Q: What chemical problem does this site pose?

A: The target, segregation and condensation protein B from Ignavigranum ruoffiae, presents acidic side chains interspersed with nonpolar ones across helices, strands and loops. A binder must cover the greasy parts without leaving buried charges unpartnered. Every structure and binding effect discussed here is a computed prediction, not a measurement.

Q: The target sequence is: MLIKRIAALIFVAGDQGISLNEIANILDKSPTVIRQQIEFLQEKVSQSDWIPVELKEYNQLYRWVTQEAYAEDIVKWARNPINQKLSRAQVETLAIIAYRQPITRMSIDQIRGVSSQNMIQRLIQRNLVEIVGEVESPGRPHLYGVSDYFMDYFGLKSLDDLPPLRDLALNAELAESNLFSLKHWTPEQEQSLFEEE

The starting nanobody is: QVQLVESGGGLVQPGGSLRLSCAASGIFFKYATVGWYRQAPGKQRELVARSIYRRTPEYADSVKGRFTISRDNDKSTVYLQMNSLKPEDTAVYYCNIEIPLGPEYGSRESWGQGTQVTVSS

The predicted pose of the binder on its target:
């Protein structure tokens, strides 16, 4: 059980990786216990004939990485534009859609302060966003929402499972009148939603 | 404009069951918030149950555990399964659909004509 919980956190952390202390804090276990479990996990994984990944540590961060034998396949996958990592602008746009859907491009642009047409098109290409309706007004603008693939991509059973969005950071009027408090957002939560590579 | 047609109302004895149906004619049913409201004589219309796309359904406290809302997006139909009916459930039941149109356009709401549910021995 504990070893699977550790493996899952490292999986979700993805390319960012996750530190020993962060895992220990999340699981409410001592760092010594977590380290022992990680060493056991690394050994079990390295001895398996069926697991194509390894657990590696770089700069005190743990990551799942694919074995070198599969590097050429991964390069082919990565060169496909649909499979590239989401940019910061794409993550921002996706978050707005996920929390405000159904929503028009004009509303997304107002929230972002810049044009989102390219971002929306890329998210549709990745099957994370879809057209979910249209507004009966001049131009018949489309309404956007997240797809079923979005739910799978983020491991969600319900949109109620989305973490609270820091709406005040997106409201320039409230930001101007109050210094934003980040007490409800950890650096990891904010970075995972708005991360740029 | 969305057209809503309720069915399944009627007279039933206490403890009985009814299933209400509401068929919608609209191309955006999947993403709409659909639900049931009821209005007893002399009372204000109140929420009974609401189905929200990919979110947990909402129920009035008075019907939790007895009523179940569901929907069939392919048939553009929302259902209300009403079990363990009580005389207090007697009301006209209205189907409601709300289609959010984003912050600057608000929402579009439509109501059915209502179907009578009477719980009486």
């Amino acid at each position: 059980m504990l070893i699977k919980r550790i493996a899952a956190l490292i999986f979700v952390a993805g390319d960012q990786g996750i530190s020993l202390n962060e895992i220990a804090n999340i699981l409410d276990k001592s760092p010594t216990v977590i380290r022992q479990q990680i060493e056991f996990l690394q050994e079990k994984v390295s001895q398996s004939d069926w697991i194509p990944v390894e657990l590696k540590e770089y700069n005190q961060l743990y990551r799942w990485v694919t074995q070198e034998a599969y590097a050429e396949d991964i390069v082919k996958w990565a060169r496909n534009p649909i499979n590239q990592k989401l940019s910061r602008a794409q993550v921002e746009t996706l978050a707005i859609i996920a929390y405000r859907q159904p929503i028009t491009r004009m509303s997304i642009d107002q929230i972002r302060g810049v044009s989102s047409q390219n971002m929306i098109q890329r998210l549709i290409q990745r099957n994370l966003v879809e057209i979910v309706g249209e507004v009966e007004s001049p131009g018949r603008p489309h309404l956007y929402g997240v797809s079923d693939y979005f739910m799978d991509y983020f491991g969600l059973k319900s949109l109620d499972d989305l973490p609270p969005l820091r709406d005040l950071a997106l409201n320039a009027e409230l930001a101007e009148s109050n210094l934003f408090s980040l007490k409800h957002w950890t650096p990891e939560q904010e970075q995972s939603l708005f991360e740029e590579e | 404009q969305v057209q809503l047609v309720e069915s399944g109302g009627g007279l039933v004895q206490p403890g009985g069951s009814l299933r209400l149906s509401c068929a919608a004619s609209g191309i955006f049913f999947k993403y709409a918030t659909v639900g049931w409201y009821r209005q007893a004589p002399g009372k204000q219309r109140e929420l009974v149950a609401r189905s929200i796309y990919r979110r947990t359904p909402e129920y009035a406290d008075s019907v939790k555990g007895r009523f179940t809302i569901s929907r069939d997006n392919d048939k553009s139909t929302v259902y209300l399964q009403m079990n363990s009916l009580k005389p207090e459930d007697t009301a006209v039941y209205y189907c409601n659909i709300e289609i959010p149109l984003g912050p600057e356009y608000g929402s579009r709401e439509s109501w059915g004509q209502g179907t009578q549910v009477t719980v009486s021995s």

Numbering runs sequentially along each chain, with no antibody scheme. What does R54Y/P100D, spanning CDR2 and CDR3, do?

A: It is predicted to be neutral, so the parent sequence stays. Tyr54 replaces arginine's salt bridge to target Asp148 with a hydrogen bond and still lies against Met151 and Leu159. Asp100 only grazes target Pro102, where proline had rested. Binder Tyr31 gains contacts while Pro103 loses one, so the effects may cancel.

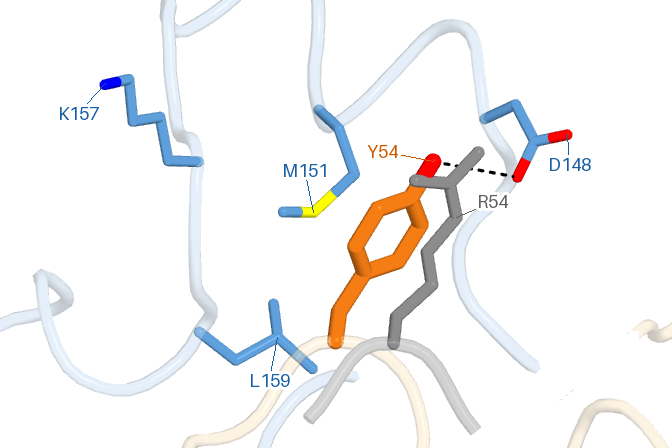
R54Y beside target Asp148, Met151 and Leu159, with the old side chain gray, the new one orange and target residues blue. In every panel, a dashed line is a polar contact in that particular model; the description keeps to bonds found in a majority of the models.

Q: What about T56Y in CDR2?

A: This variant is predicted to bind better and becomes the parent sequence. Threonine hydrogen-bonded only to target Asp160. Tyrosine keeps the backbone bond there, adds bonds to Ser158 and Asp161, and lies across all three. Its broad ring and polar tip probably suit this acidic stretch. Binder Tyr53 also gains a hydrogen bond to target Glu130.

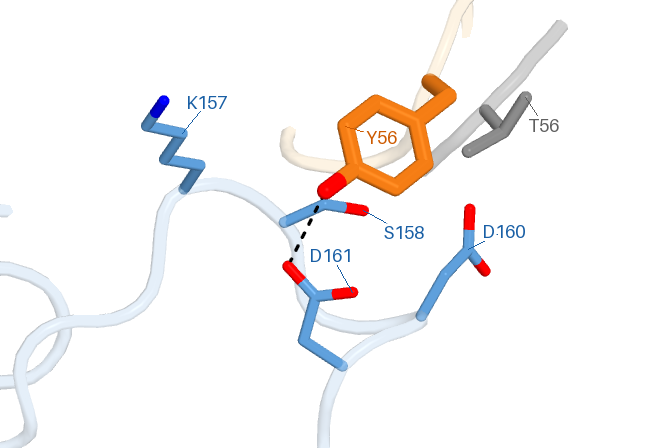
T56Y with target Ser158, Asp160 and Asp161.

Q: And F28N/P100N, in CDR1 and CDR3?

A: The pair outperforms in silico and is carried forward. Phe28 covered the target from Ile131 to Glu134, whereas Asn28 just brushes Val132. Asn100 sits against target Pro102 as proline did. These contacts do not explain the gain, and neither change can be credited alone.

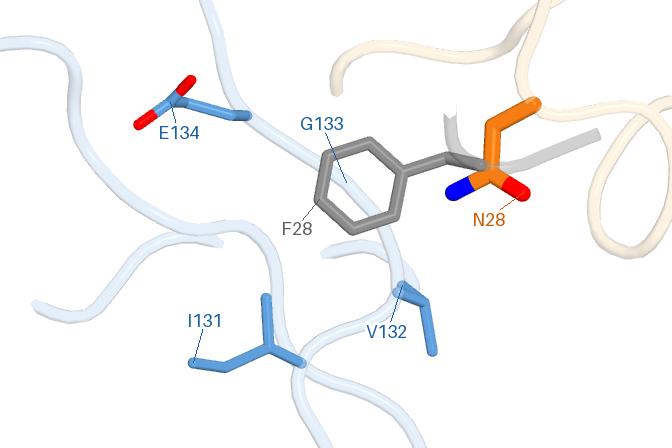
F28N with target Ile131, Val132, Gly133 and Glu134.

Q: How does Y53N fare in CDR2?

A: It is much less likely to bind, by the model, and is discarded. Tyr53 hydrogen-bonded to target Glu130, and with asparagine no reliable binding arrangement emerges. The shorter side chain plausibly cannot reach that carboxylate, though the ring may also support the loop.

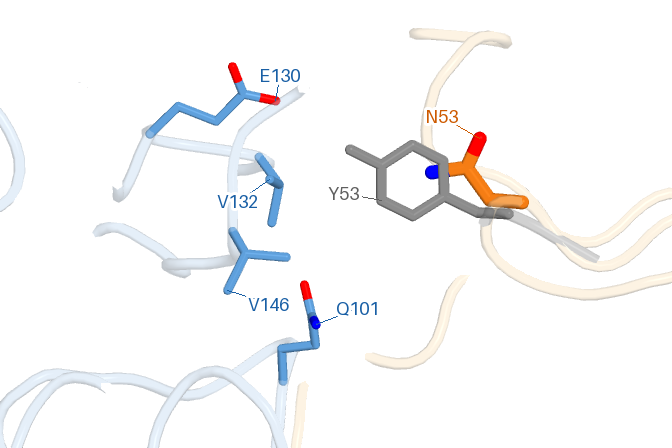
Y53N laid onto the parent sequence's pose, near target Gln101, Glu130, Val132 and Val146.

Q: What does N100D do in CDR3?

A: It is predicted to be neutral and is not kept. Aspartate meets target Pro102 just as the similarly shaped asparagine does, suggesting that charge matters little here.

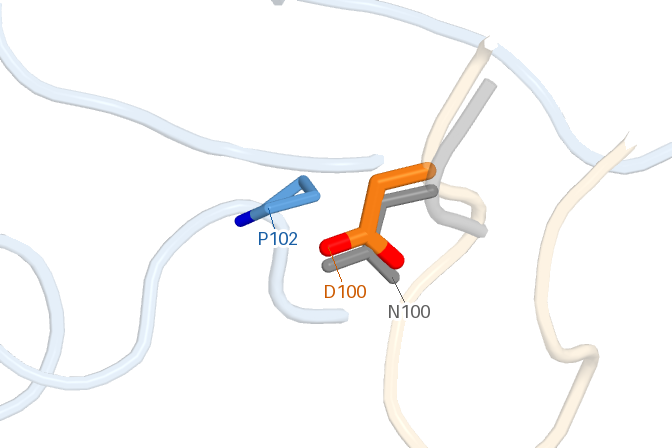
N100D beside target Pro102.

Q: And P103N, further along that loop?

A: The variant performs about the same in silico, leaving the parent sequence in place. Binder Pro103 only skimmed target Pro102 and Ser107, and asparagine makes no lasting contact. There was apparently little to lose.

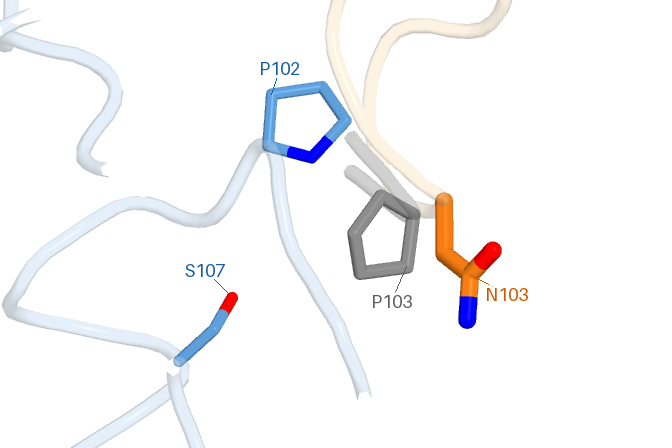
P103N near target Pro102 and Ser107.

Q: What happens with R54L/R55L in CDR2?

A: It is about as likely to bind, by the model, and is not adopted. Leu54 gives up arginine's salt bridges to target Glu130 and Asp148 and settles against Val146, Met151 and Leu159. Leu55 still touches Leu159 but loses the salt bridge to Asp160. Meanwhile, binder Lys30 pairs with Glu130 and Tyr53 bonds to the Val146 backbone, perhaps offsetting the losses.

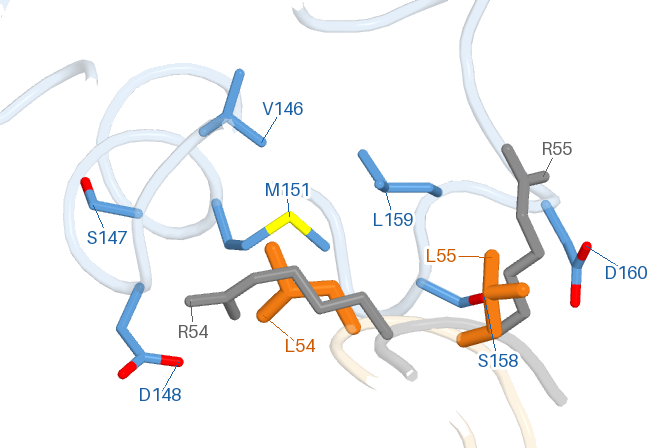
R54L/R55L with target Val146, Asp148, Met151, Leu159 and Asp160.

Q: What about K30R/N100D, in CDR1 and CDR3?

A: Together they are predicted to be neutral, and neither is retained. Lys30 had only marginal contact with target Glu130 and Asp148, while arginine forms a salt bridge with Asp148. Asp100 stays against Pro102. The new ion pair may repay little more than the cost of displacing water.

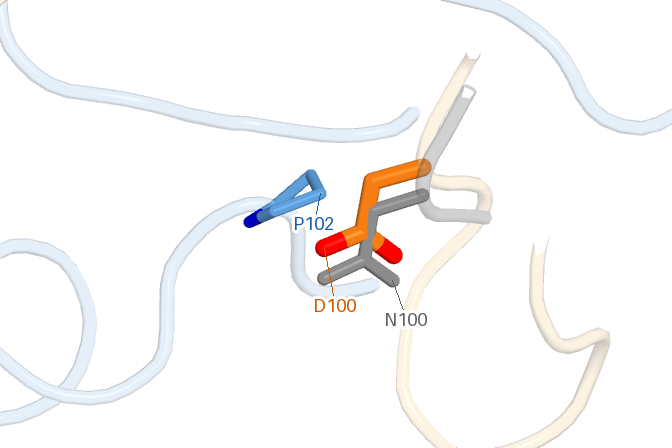
N100D, from the K30R/N100D variant, beside target Pro102.

Q: How does L101Y do in CDR3?

A: It matches the parent sequence in silico and is set aside. Leucine touched target Leu143, and tyrosine extends that contact to Glu134 and Val135. Binder Tyr105 also reaches target Ser137, yet the wider coverage brings no evident benefit.

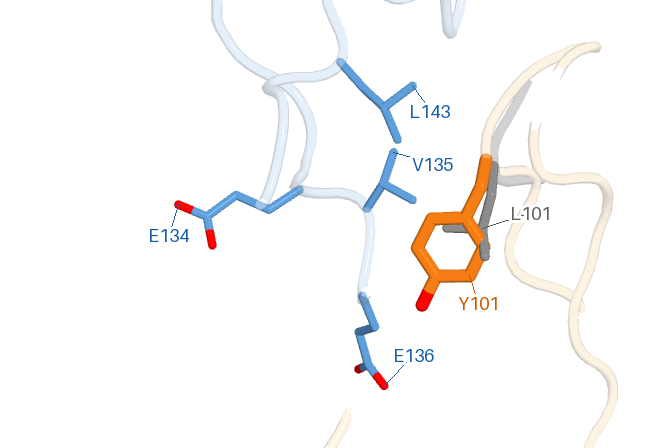
L101Y with target Glu134, Val135 and Leu143.

Q: And R54L on its own?

A: This change is predicted to be beneficial and joins the parent sequence. Leucine again trades the salt bridges to target Glu130 and Asp148 for a nonpolar seat on Val146, Met151 and Leu159, keeping the backbone bond to Leu159. Binder Lys30 takes over Glu130, and Tyr53 bonds to the Val146 backbone. Leucine probably suits this patch while its neighbours handle the polar groups. The only difference from R54L/R55L is Arg55, which suggests that its salt bridge to Asp160 is worth keeping.

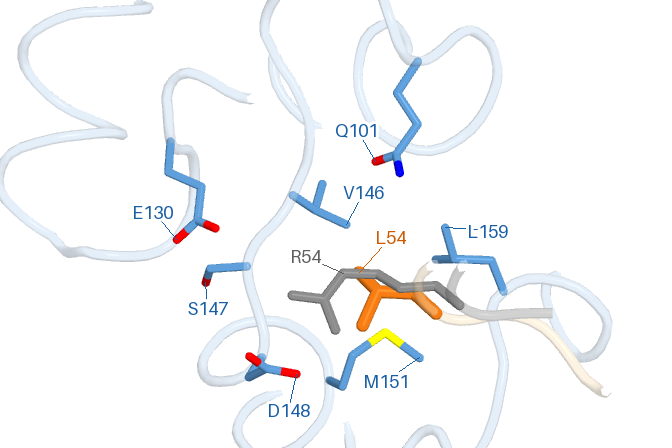
R54L with target Glu130, Val146, Asp148, Met151 and Leu159.

Q: What does A32Q do in CDR1?

A: Predicted binding is essentially unchanged, so alanine stays. Neither side chain makes sustained contact with the target, and the added amide finds no partner there.

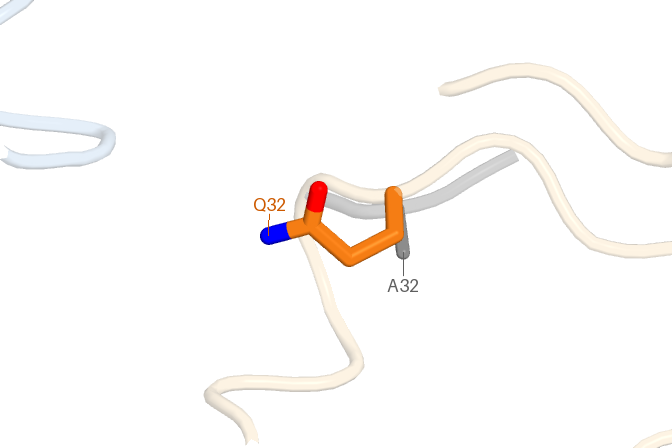
A32Q, with no target residue close enough to be drawn.

Q: What about Y31W/R55Y, in CDR1 and CDR2?

A: The variant underperforms in silico and is dropped. Trp31 keeps tyrosine's contacts with target Glu130 and Val132 and adds Gln101 and Gly145. Tyr55 rests on Leu159 and Asp160 but cannot form arginine's salt bridge. Binder Tyr53 lets go of Glu130 and the Val146 backbone and turns to Asp148, while Asn28 bonds to the Val132 backbone. The lost ion pair or the rearranged Tyr53 could be responsible, but the two changes cannot be separated.

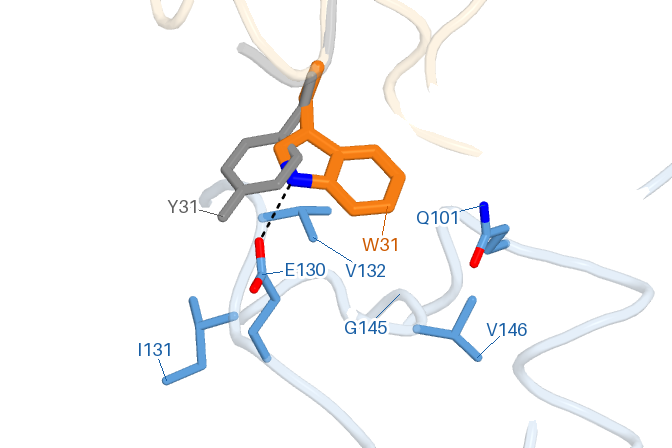
Y31W with target Gln101, Glu130, Val132 and Gly145.

Q: How does L101Y fare now that the parent sequence carries Leu54?

A: It is again predicted to be neutral, and Leu101 remains. Tyrosine keeps the contact with target Leu143 and adds Glu134. Leucine seems to supply what this spot needs.

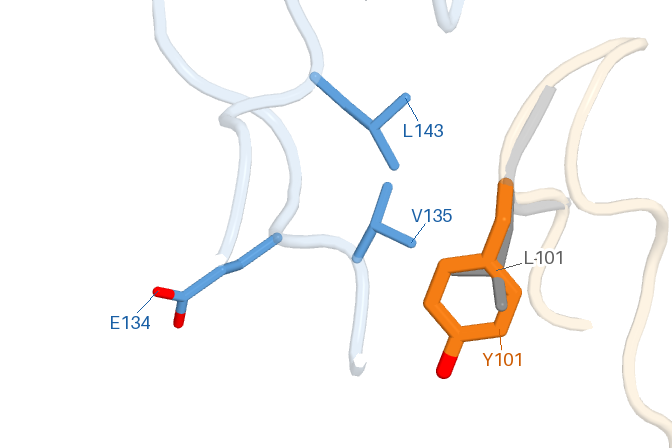
L101Y with target Glu134, Val135 and Leu143.

Q: And Y56T/N100Y, in CDR2 and CDR3?

A: This pair is predicted to bind far worse and is not kept. Thr56 holds the backbone bonds to target Ser158 and Asp160 and adds a side-chain bond to Ser158, but loses the ring's coverage and the bond to Asp161. Tyr100 meets Pro102 as asparagine did. Losing Tyr56 is the likelier cause, given the earlier gain from T56Y, although the bulk of Tyr100 may contribute.

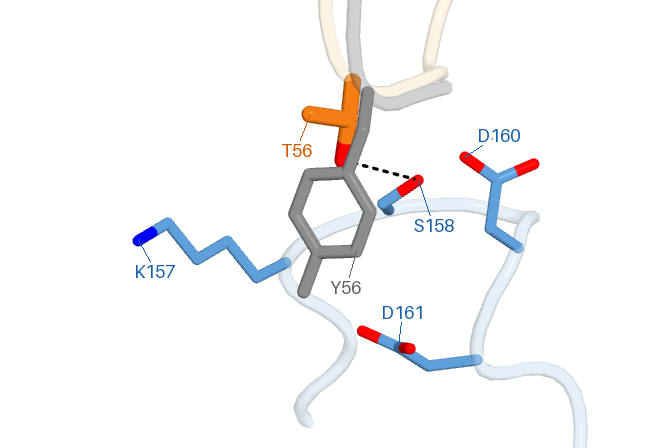
Y56T with target Ser158, Asp160 and Asp161.

Q: What does V34A do in CDR1?

A: It is no more or less likely to bind, by the model, so valine stays. Neither residue has a stable contact with the target, and the smaller side chain appears tolerated.

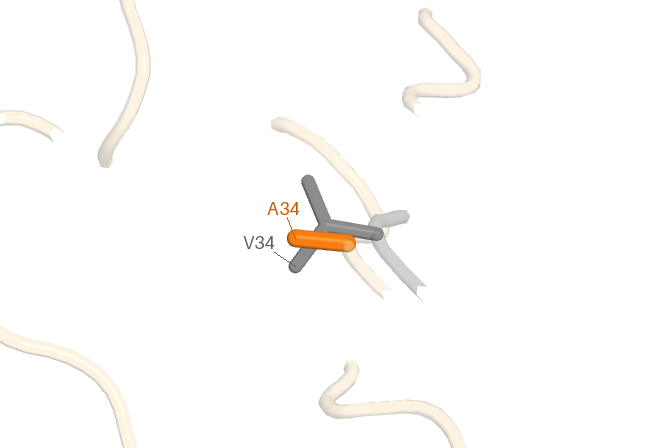
V34A, with no target residue near enough to be drawn.

Q: Which design comes out best overall?

A: The one carrying F28N/R54L/T56Y/P100N. It is predicted to bind far better than the start, and its interface is modelled with confidence.

Its sequence is: QVQLVESGGGLVQPGGSLRLSCAASGINFKYATVGWYRQAPGKQRELVARSIYLRYPEYADSVKGRFTISRDNDKSTVYLQMNSLKPEDTAVYYCNIEINLGPEYGSRESWGQGTQVTVSS

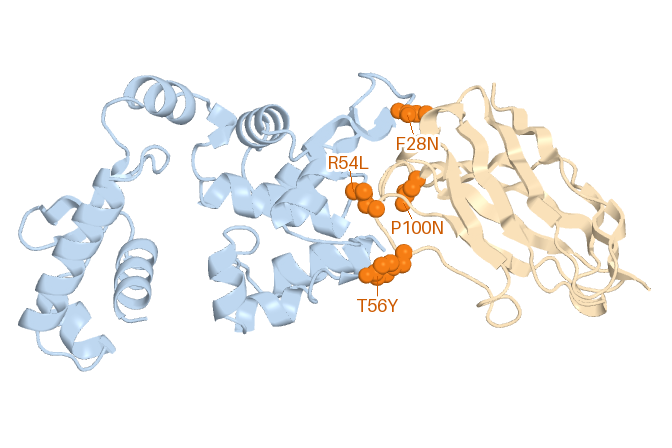
The whole final complex, with the target pale blue, the binder pale orange and side chains that differ from the start as orange spheres.

Q: What does this target want from a binder?

A: The predictions favor an interface carried by CDR2. Tyr53 reaches target Glu130 and the Val146 backbone, and a nonpolar Leu54 sits on Val146, Met151 and Leu159. A positive Arg55 pairs with Asp160, and an aromatic Tyr56 spans Ser158, Asp160 and Asp161. In CDR1, Lys30 bridges target Glu130 and Asp148, while Tyr31 bonds to Glu130 and covers Val132.

CDR3 seems more forgiving where it was varied: position 100 accepts asparagine or aspartate, 101 leucine or tyrosine, and 103 proline or asparagine. Binder Glu104, Tyr105 and Arg108 meet target Ser107, Val135 and Glu136, respectively, but their importance is untested.

The predictions argue against shortening Tyr53 or Tyr56 and, more tentatively, against removing the charge at 55. Extra contacts alone do not ensure better predicted binding, and even on this acidic surface, leucine is favored over arginine where the patch beneath is nonpolar.